Target, a bacterial Knr4/Smi1-like domain-containing protein: MLDGRDWSKVEGASPESLDLLASVSPTGIPIRLIELLRVTDGGEGPLPVQPLWFCLYPAAEIAQIERDGTFKEFFPNLFVVGGNSGGEAVAIDLREPTSAPVVSFDMTNIDLKESVRHIANDFEAFVDLIGKE

Starting design, a 92-residue minibinder: RRRRRRRSRRSRRRRRRRRERVRRRNRERLKRIIEALKEEAAELIERSGRNPDGNSPDRRIYRLILSLLNSDDPDDIDDYTLFLIVRAIKRN

In silico complex, binder last:
Amino acid sequence: MLDGRDWSKVEGASPESLDLLASVSPTGIPIRLIELLRVTDGGEGPLPVQPLWFCLYPAAEIAQIERDGTFKEFFPNLFVVGGNSGGEAVAIDLREPTSAPVVSFDMTNIDLKESVRHIANDFEAFVDLIGKE
Amino acid sequence: RRRRRRRSRRSRRRRRRRRERVRRRNRERLKRIIEALKEEAAELIERSGRNPDGNSPDRRIYRLILSLLNSDDPDDIDDYTLFLIVRAIKRN
């Protein structure tokens, strides 16, 4: 999946952590996210488009964020999977559950309409961007 | 083969420099965010001090926030903690 990419690969997620993620995940979460986490339970690398960097959270952390509803008050239906290490989050946009596009938002700009930026049309297209400049 | 090695080395250096530039830009952005949040927390503490309830949950939360943000290493603040701080401050 990430062969030849500029990515700080780590060990894949345990079955236990993927089960935890599944137990809290809403309908519409792409299977490609689960496949990615099996390959690397976290990691980071460049993106060729804004926000220019992607840090994937481990499966257990993604699950905890969803369980706690950390972003839900200001960013409902945005399923956060990581960030750029500079104050922006990267999320799967479940407001469009059929395609589930990938977006970023500025964590300090809680105006949903202003803060959200499109990254990729679906998660498969997003995976094609990971670790590329 | 020598040309291939030189192009590969130059390509690796270009990727390394871009990687470092992006990470530095993001680190600097995070530092600016932290400083702005410190100022907002300090203002909220001052505002709550005019009506002194020393056990106010809001005042204790703002003090905790300022303590976390005054850490000597701002890179130790993860995104989860950062957004909890933003959420607490922006609710006011």

The binder's helix 1 runs past the target's Leu52 and Trp53, the acidic Asp6, Glu44 and Glu133, and the loop from Asn84 to Gly87. Helix 3 faces the target's Tyr57, a helical stretch from Gln64 to Phe74, and a loop bearing Met107, Thr108 and Ile110.

Every structure and binding outcome here is a computer prediction, not a measurement. Each step mutates the working design, meaning the best binder so far, and is compared with it. Mutations are always in the binder, and the residues they touch are the target's.

## Step 1: Asp79 and Tyr80

Problem: In helix 3, Asp79 hydrogen-bonds to the target's Tyr57 and touches Met107, while Tyr80 meets Ile65 and Thr70 and hydrogen-bonds to Asp68. Can Asp79Ser with Tyr80Met be regarded as beneficial?

Solution: No, the pair is predicted to be detrimental. Met80 finds nonpolar contacts, including Tyr57 and Phe71, but Ser79 hardly reaches the target. Both hydrogen bonds disappear, a plausible cost.

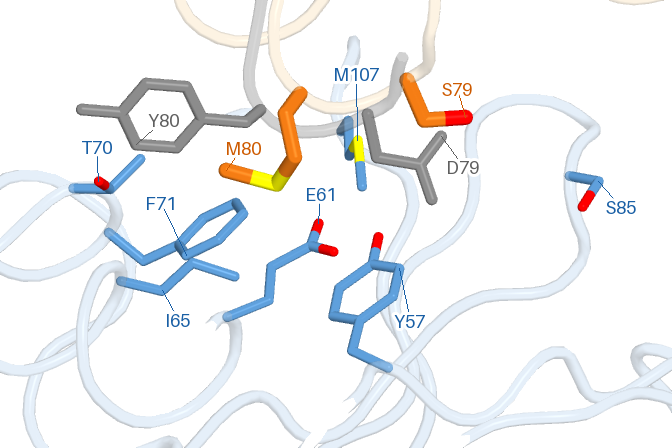
Asp79Ser and Tyr80Met near the target's Tyr57, Ile65 and Met107, with old side chains gray, new ones orange and target residues blue. Only one of the repeated predictions is pictured each time, with dashes for its possible hydrogen bonds; the description keeps to bonds found in a majority of the models.

## Step 2: Val22 and Tyr80

Problem: Val22, in helix 1, rests against the target's Leu52 and Trp53, and Tyr80 bonds to Asp68. Do Val22Tyr and Tyr80Phe compromise binding?

Solution: Yes, severely, in the model. Tyr22 trades Leu52 for a hydrogen bond to Asn84, and Phe80 lacks the hydroxyl that reached Asp68. The salt bridges of helix 1 also rearrange, suggesting that tyrosine is too bulky at 22, though either mutation could be responsible.

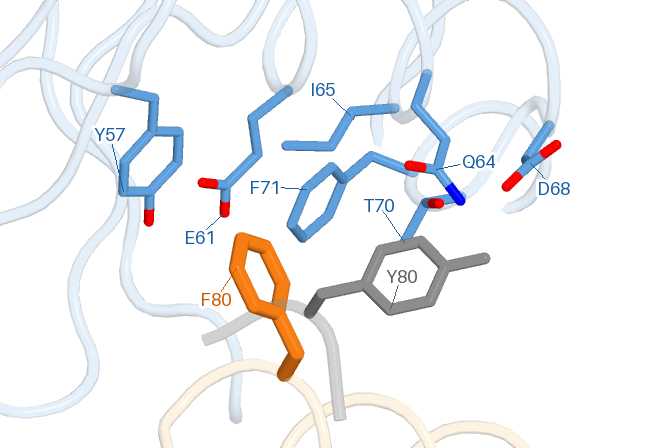
Tyr80Phe beside the target's Tyr57, Ile65, Asp68 and Phe71.

## Step 3: Ile33 and Asp79

Problem: Ile33, in helix 1, leans on the target's Thr108, and Asp79 bonds to Tyr57. Are Ile33Tyr and Asp79Tyr deleterious?

Solution: Yes, the predicted loss is large. The model cannot place the binder reliably, so there are no new contacts to read. Two big rings may simply overcrowd the interface.

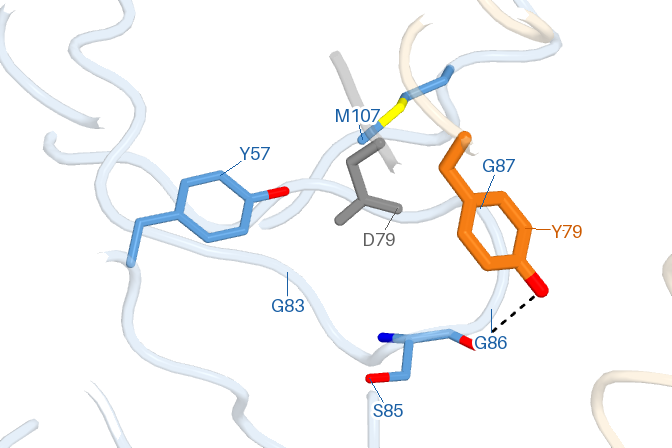
Asp79Tyr with the target's Tyr57, Ser85 and Met107.

## Step 4: Arg19 and Ile33

Problem: Arg19, in helix 1, forms a salt bridge with the target's Asp6 and lies against Trp53; Ile33 touches Thr108. After Arg19Lys and Ile33Val, how does the binder compare?

Solution: It is predicted to bind comparably, and the working design stays. Lys19 keeps both partners and adds Pro46, as suits another long, positive side chain. The shorter Val33 only grazes Thr108, at no evident cost.

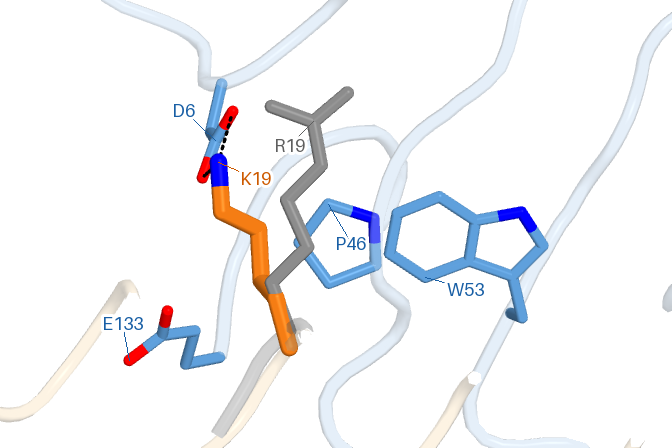
Arg19Lys among the target's Asp6, Pro46 and Trp53.

## Step 5: Arg15 and Leu84

Problem: Arg15, in helix 1, touches the target's Glu133, and Leu84, in helix 3, brushes Thr70. Do Arg15Gln and Leu84Met improve recognition?

Solution: No, predicted recognition is essentially unaffected. Gln15 makes only faint contact and Met84 nothing lasting, so both positions seem peripheral here. The binder's Tyr80 also loses its bond to Asp68 with no apparent penalty.

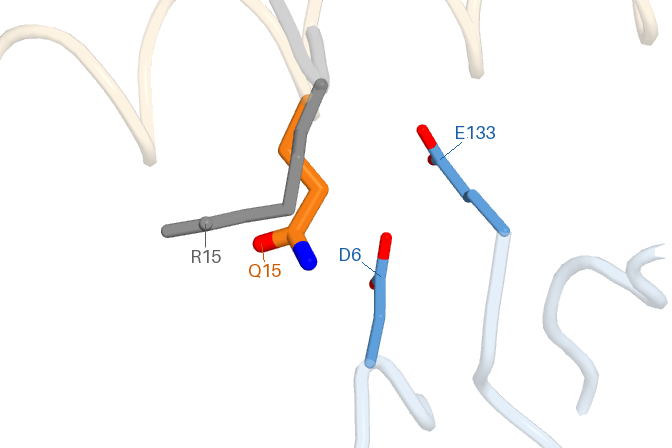
Arg15Gln near the target's Asp6 and Glu133.

## Step 6: Arg23 and Arg87

Problem: In helix 1, Arg23 forms a salt bridge with the target's Glu44 and touches Trp53. In helix 3, Arg87 bonds to the Thr70 backbone and touches Phe74. Are Arg23Lys and Arg87Lys beneficial?

Solution: No, they come out as inconsequential in the prediction. The lysines reproduce all these contacts, so a positive group on a long stem appears sufficient.

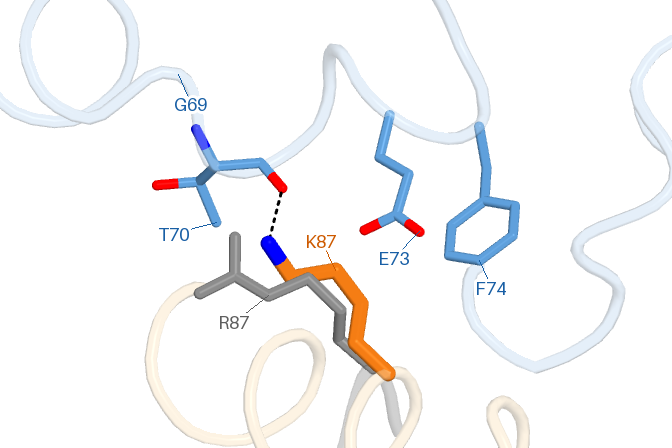
Arg87Lys beside the target's Thr70 and Phe74.

## Step 7: Asn26 and Ile33

Problem: Asn26, in helix 1, hydrogen-bonds to the backbone of the target's Asn84 and sits against Gly86; Ile33 meets Thr108. Do Asn26Tyr and Ile33Leu compromise binding?

Solution: Yes, predicted binding falls sharply, and the binder shifts on the target. Leu33 still meets Thr108, but Tyr26 loses the backbone bond, and the binder's Arg23 leaves Glu44 and Trp53. A ring probably fits poorly where a small amide approached the loop, although leucine may contribute.

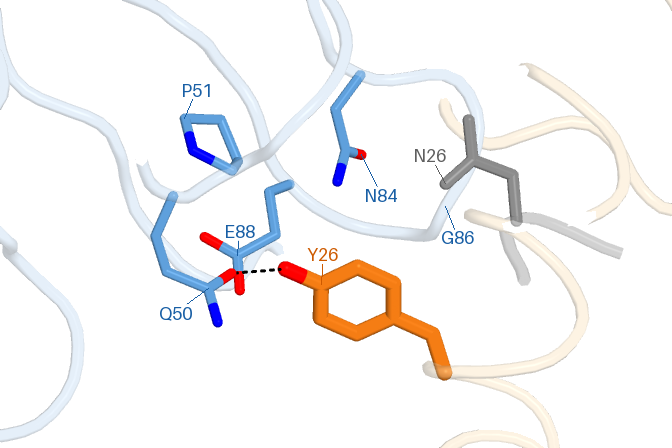
Asn26Tyr near the target's Asn84 and Gly86, with the old binder laid onto the new pose.

## Step 8: Val22 and Leu30

Problem: Val22 contacts the target's Leu52 and Trp53, while Leu30, further along helix 1, skims Ser85 and Gly86. Are Val22Ile and Leu30Arg deleterious?

Solution: No, they are predicted to be advantageous, and both enter the working design. Ile22 offers the same hydrophobic partners slightly more surface, and the longer Arg30 settles against Ser85 and Gly86. The binder's Asn26 reaches Ser85 too. Closer packing is the likely benefit, though neither mutation can claim it alone.

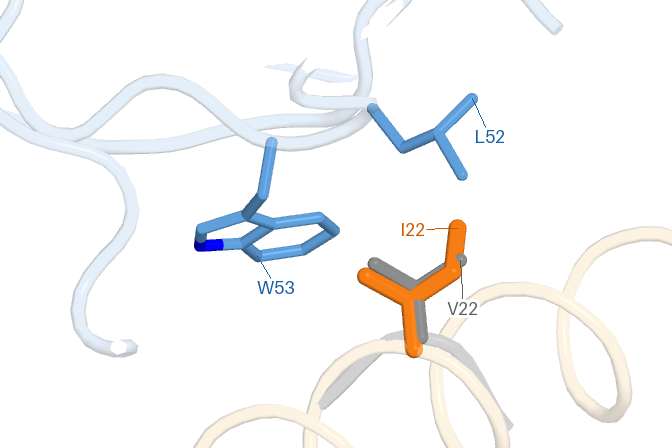
Val22Ile against the target's Leu52 and Trp53.

## Step 9: Ile22 and Arg91

Problem: Ile22 lies against the target's Leu52 and Trp53, and Arg91, in helix 3, forms a salt bridge with Glu73. Following Ile22Arg and Arg91Thr, how does the binder compare?

Solution: It is expected to bind worse than the working design. Arg22 leaves Leu52 and takes over the Leu47 backbone bond from the binder's Arg18. Thr91 touches Phe74 but cannot form the salt bridge. Lost hydrophobic fit and lost charge pairing could both matter.

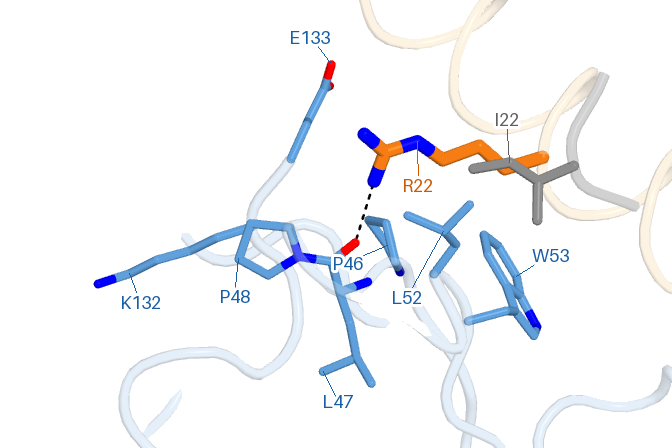
Ile22Arg among the target's Leu47, Leu52, Trp53 and Glu133.

## Step 10: Arg19 and Glu28

Problem: Arg19 engages the target's Asp6 and Trp53, while Glu28, also in helix 1, has no regular partner. Do Arg19Asn and Glu28Gln improve recognition?

Solution: No, modelled recognition is about the same. Asn19 hydrogen-bonds to Asp6 and touches Pro46 and Trp53, while Gln28 stays out of contact. Position 19 apparently manages without a charge.

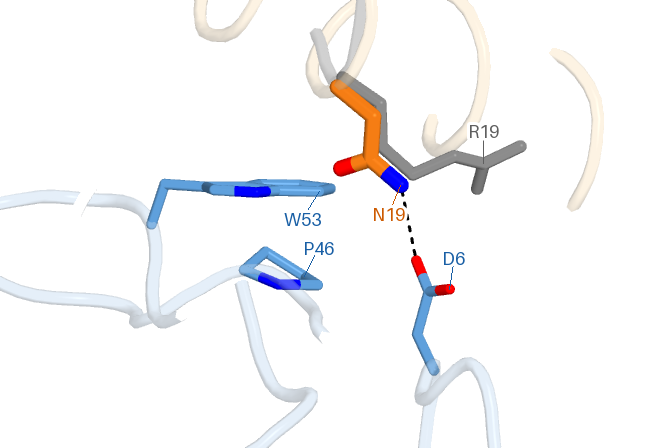
Arg19Asn with the target's Asp6, Pro46 and Trp53.

## Step 11: Ile33 and Lys90

Problem: Ile33 touches the target's Thr108, and Lys90, in helix 3, lies along Ile110. Can Ile33Gly with Lys90Glu be regarded as beneficial?

Solution: No, the pair is predicted to be highly detrimental, and no dependable binding arrangement emerges. Glycine removes a side chain and may loosen the helix, while glutamate brings negative charge toward an acidic target. Either explanation is conjecture.

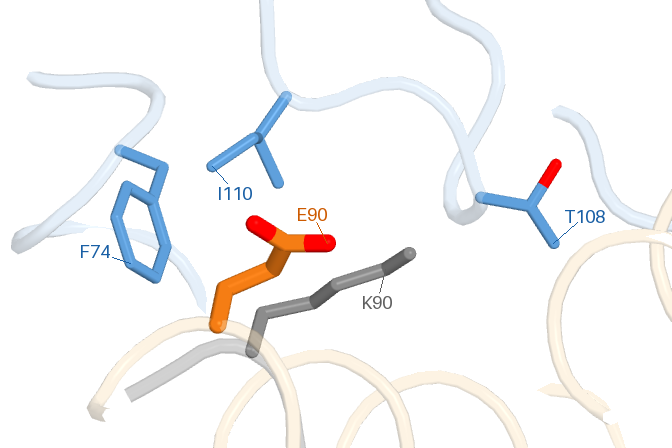
Lys90Glu near the target's Phe74, Thr108 and Ile110.

## Step 12: Arg18 and Leu82

Problem: Arg18, in helix 1, bonds to the backbone of the target's Leu47 and touches Glu133; Leu82, in helix 3, grazes Met107. Do Arg18Thr and Leu82Phe compromise binding?

Solution: Yes, according to the prediction. Phe82 makes fuller contact with Met107, but Thr18 keeps only Glu133, presumably being too short for the backbone bond. The binder's Asn26 and Arg30 also slip off Ser85.

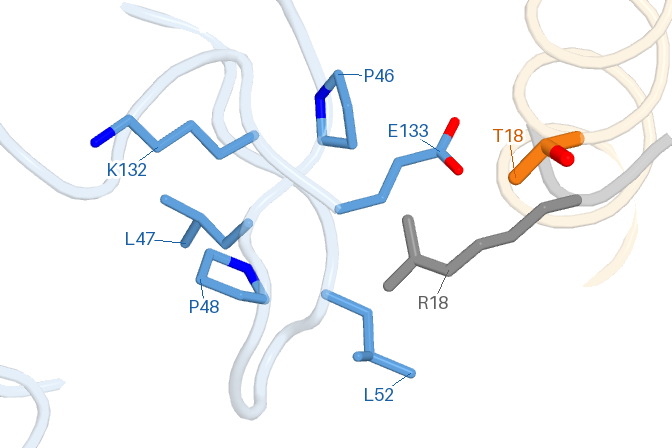
Arg18Thr near the target's Leu47 and Glu133.

## Step 13: Asp79 and Leu82

Problem: Asp79 bonds to the target's Tyr57 and touches Met107, which Leu82 only skims. Are Asp79Asn and Leu82Phe deleterious?

Solution: Yes, they are computed to be deleterious. Despite its similar shape, Asn79 loses the hydrogen bond and the Met107 contact, hinting that the carboxylate matters. However, Phe82, here scarcely in contact, is shared with the previous step and could contribute to both losses.

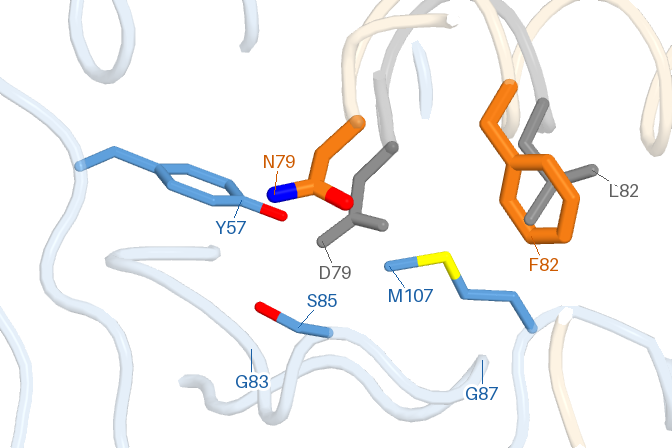
Asp79Asn and Leu82Phe by the target's Tyr57, Gly87 and Met107.

## Step 14: Phe83 and Arg91

Problem: Phe83, in helix 3, nestles among the target's Thr70, Phe71, Phe75 and Met107, and Arg91 pairs with Glu73. After Phe83Trp and Arg91His, how does the binder compare?

Solution: Its predicted binding is worse. Trp83 adds Phe74 and Ile110 and takes the Thr70 backbone bond from the binder's Arg87, which turns to Glu73. His91 hydrogen-bonds to Glu73 but forms no salt bridge. The larger ring may displace a neighbor more than it helps, or the lost charge may be responsible.

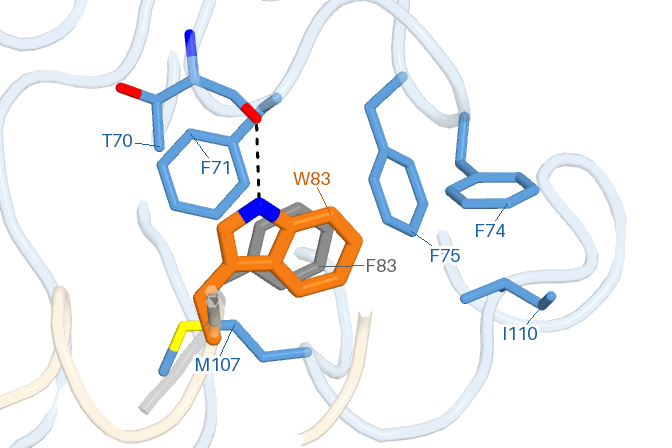
Phe83Trp among the target's Thr70, Phe71, Phe74 and Met107.

## Step 15: Asp79 and Val86

Problem: Asp79 engages the target's Tyr57 and Met107, and Val86, in helix 3, touches Thr108. Do Asp79Pro and Val86Ile improve recognition?

Solution: No, predicted recognition worsens greatly. Ile86 adds Met107, but Pro79 cannot hydrogen-bond to Tyr57, and the binder's Arg30 leaves Ser85 and Gly86. Proline is the likelier culprit, since it also constrains the helix backbone.

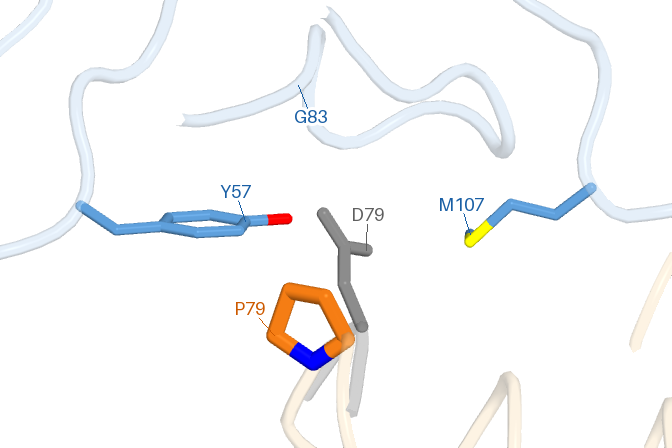
Asp79Pro beside the target's Tyr57 and Met107.

## Step 16: Phe83 and Val86

Problem: Phe83 contacts the target's Thr70, Phe71, Phe75 and Met107, while Val86 meets Thr108. Are Phe83Gly and Val86Ile beneficial?

Solution: Yes, they are predicted to be beneficial, and both join the working design. The binder's Gly83 gives up nearly all the ring's contacts, while Ile86 spans Met107 and Thr108. Along helix 3, Tyr80 gains Gln64, Leu84 settles against Thr70, and Arg87 moves its backbone bond to Gly69. Removing the ring may let the helix seat better, though the two mutations' shares are unknown.

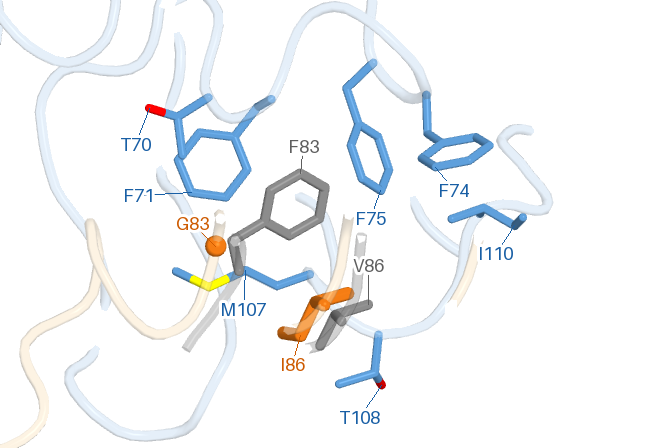
Phe83Gly and Val86Ile facing the target's Thr70, Phe71, Met107 and Thr108.

## Step 17: Arg4 and Glu40

Problem: Arg4 and Glu40, both in helix 1, make no lasting contact with the target. Do Arg4Leu and Glu40Ala compromise binding?

Solution: No, the variant matches the working design in the model. Both new residues remain clear of the target, which probably explains the indifference.

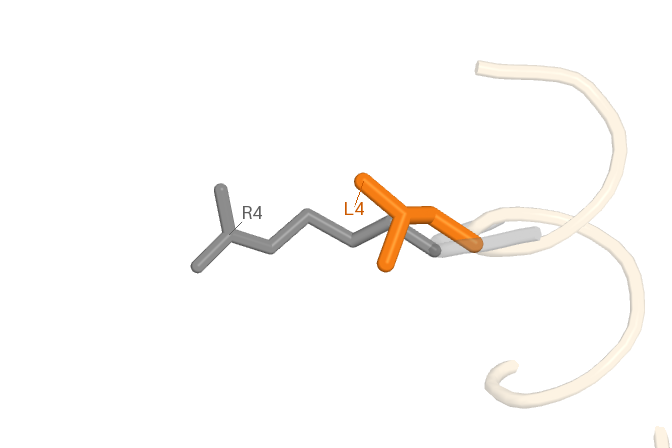
Arg4Leu, with no target residue close enough to draw.

## Step 18: Asn51 and Tyr80

Problem: Asn51 sits in a binder loop with no regular partner, while Tyr80 touches the target's Gln64, Ile65 and Thr70 and bonds to Asp68. Are Asn51His and Tyr80Gly deleterious?

Solution: No, the predicted effect is neutral. His51 stays out of contact and Gly80 keeps only glancing ones. The binder's Leu82 now meets Met107 and Arg87 bonds to the Asp68 backbone, perhaps compensating. The tyrosine looks dispensable here, which casts suspicion on its partner mutations in steps 1 and 2.

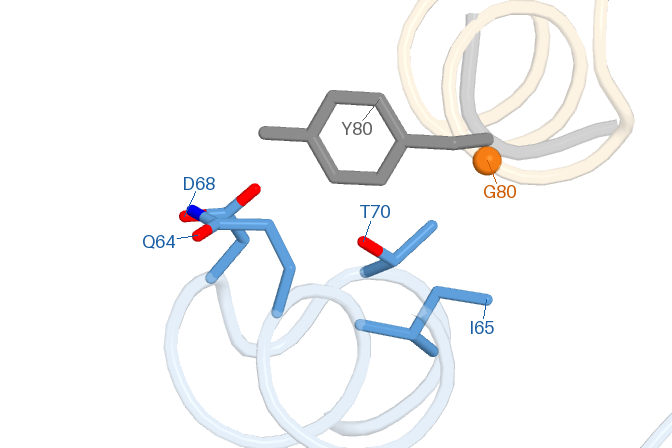
Tyr80Gly opposite the target's Gln64, Ile65, Asp68 and Thr70.

## Step 19: Arg15 and Arg19

Problem: Arg15 touches the target's Glu133, and Arg19 now contacts only Trp53. Following Arg15Lys and Arg19Lys, how does the binder compare?

Solution: It is expected to bind comparably, so neither is kept. Lys15 retains Glu133, and Lys19 adds Pro46 and a salt bridge to Asp6. That bridge brings no evident gain, consistent with the earlier tolerance at 19.

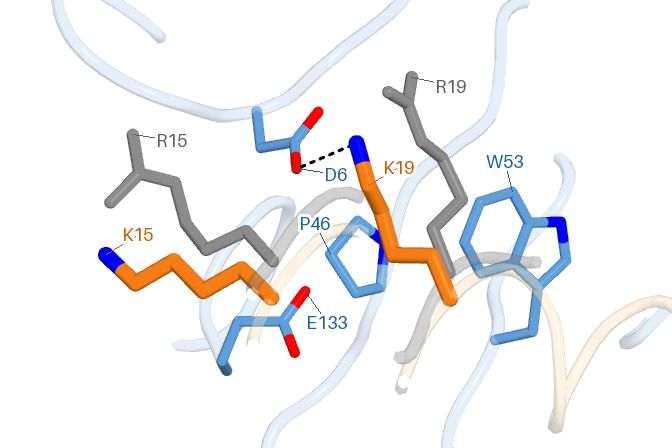
Arg15Lys and Arg19Lys with the target's Asp6, Trp53 and Glu133.

## What this target wants

The best design comes from step 16 and carries Val22Ile, Leu30Arg, Phe83Gly and Val86Ile. Its interface is modelled with confidence, and it is predicted to bind better than the start.

Final design: RRRRRRRSRRSRRRRRRRRERIRRRNRERRKRIIEALKEEAAELIERSGRNPDGNSPDRRIYRLILSLLNSDDPDDIDDYTLGLIIRAIKRN

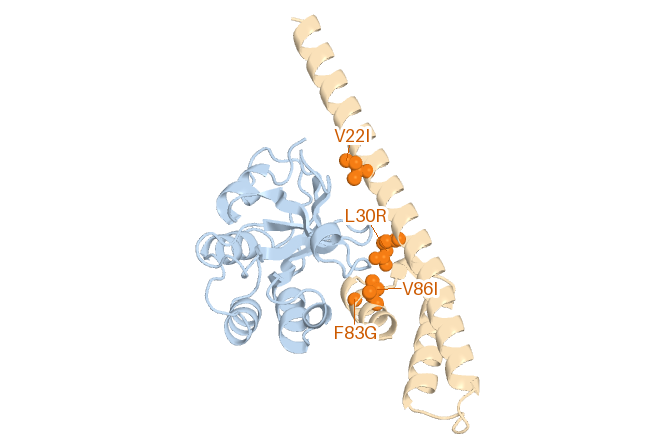
The final complex, with the target pale blue, the binder pale orange and side chains that differ from the start as orange spheres.

Because mutations came in pairs, preferences at single positions are inferences. On the binder's helix 1, the predictions favor a branched hydrophobic residue at 22 against the target's Leu52 and Trp53, and an aliphatic one at 33 against Thr108. They favor keeping Arg18, Asn26 and the untested Arg29 for their bonds to the target's backbone, with Arg30 along Ser85 and Gly86 and a positive residue at 23 for Glu44.

On helix 3, they favor Asp79 for the target's Tyr57, glycine at 83 together with isoleucine at 86, and long positive side chains at 87, 90 and 91 near the target's Glu73, Phe74 and Ile110. Binder positions 15, 19 and 80 appear more forgiving.

The predictions argue against tyrosine at binder positions 22, 26 or 33, larger rings at 82 or 83, and glycine at 33 combined with glutamate at 90. Every variant that replaces Asp79 or Arg91 also fares worse. Overall, they favor modest side chains where the helices approach the target closely, with flexible positive ones reaching its acidic residues.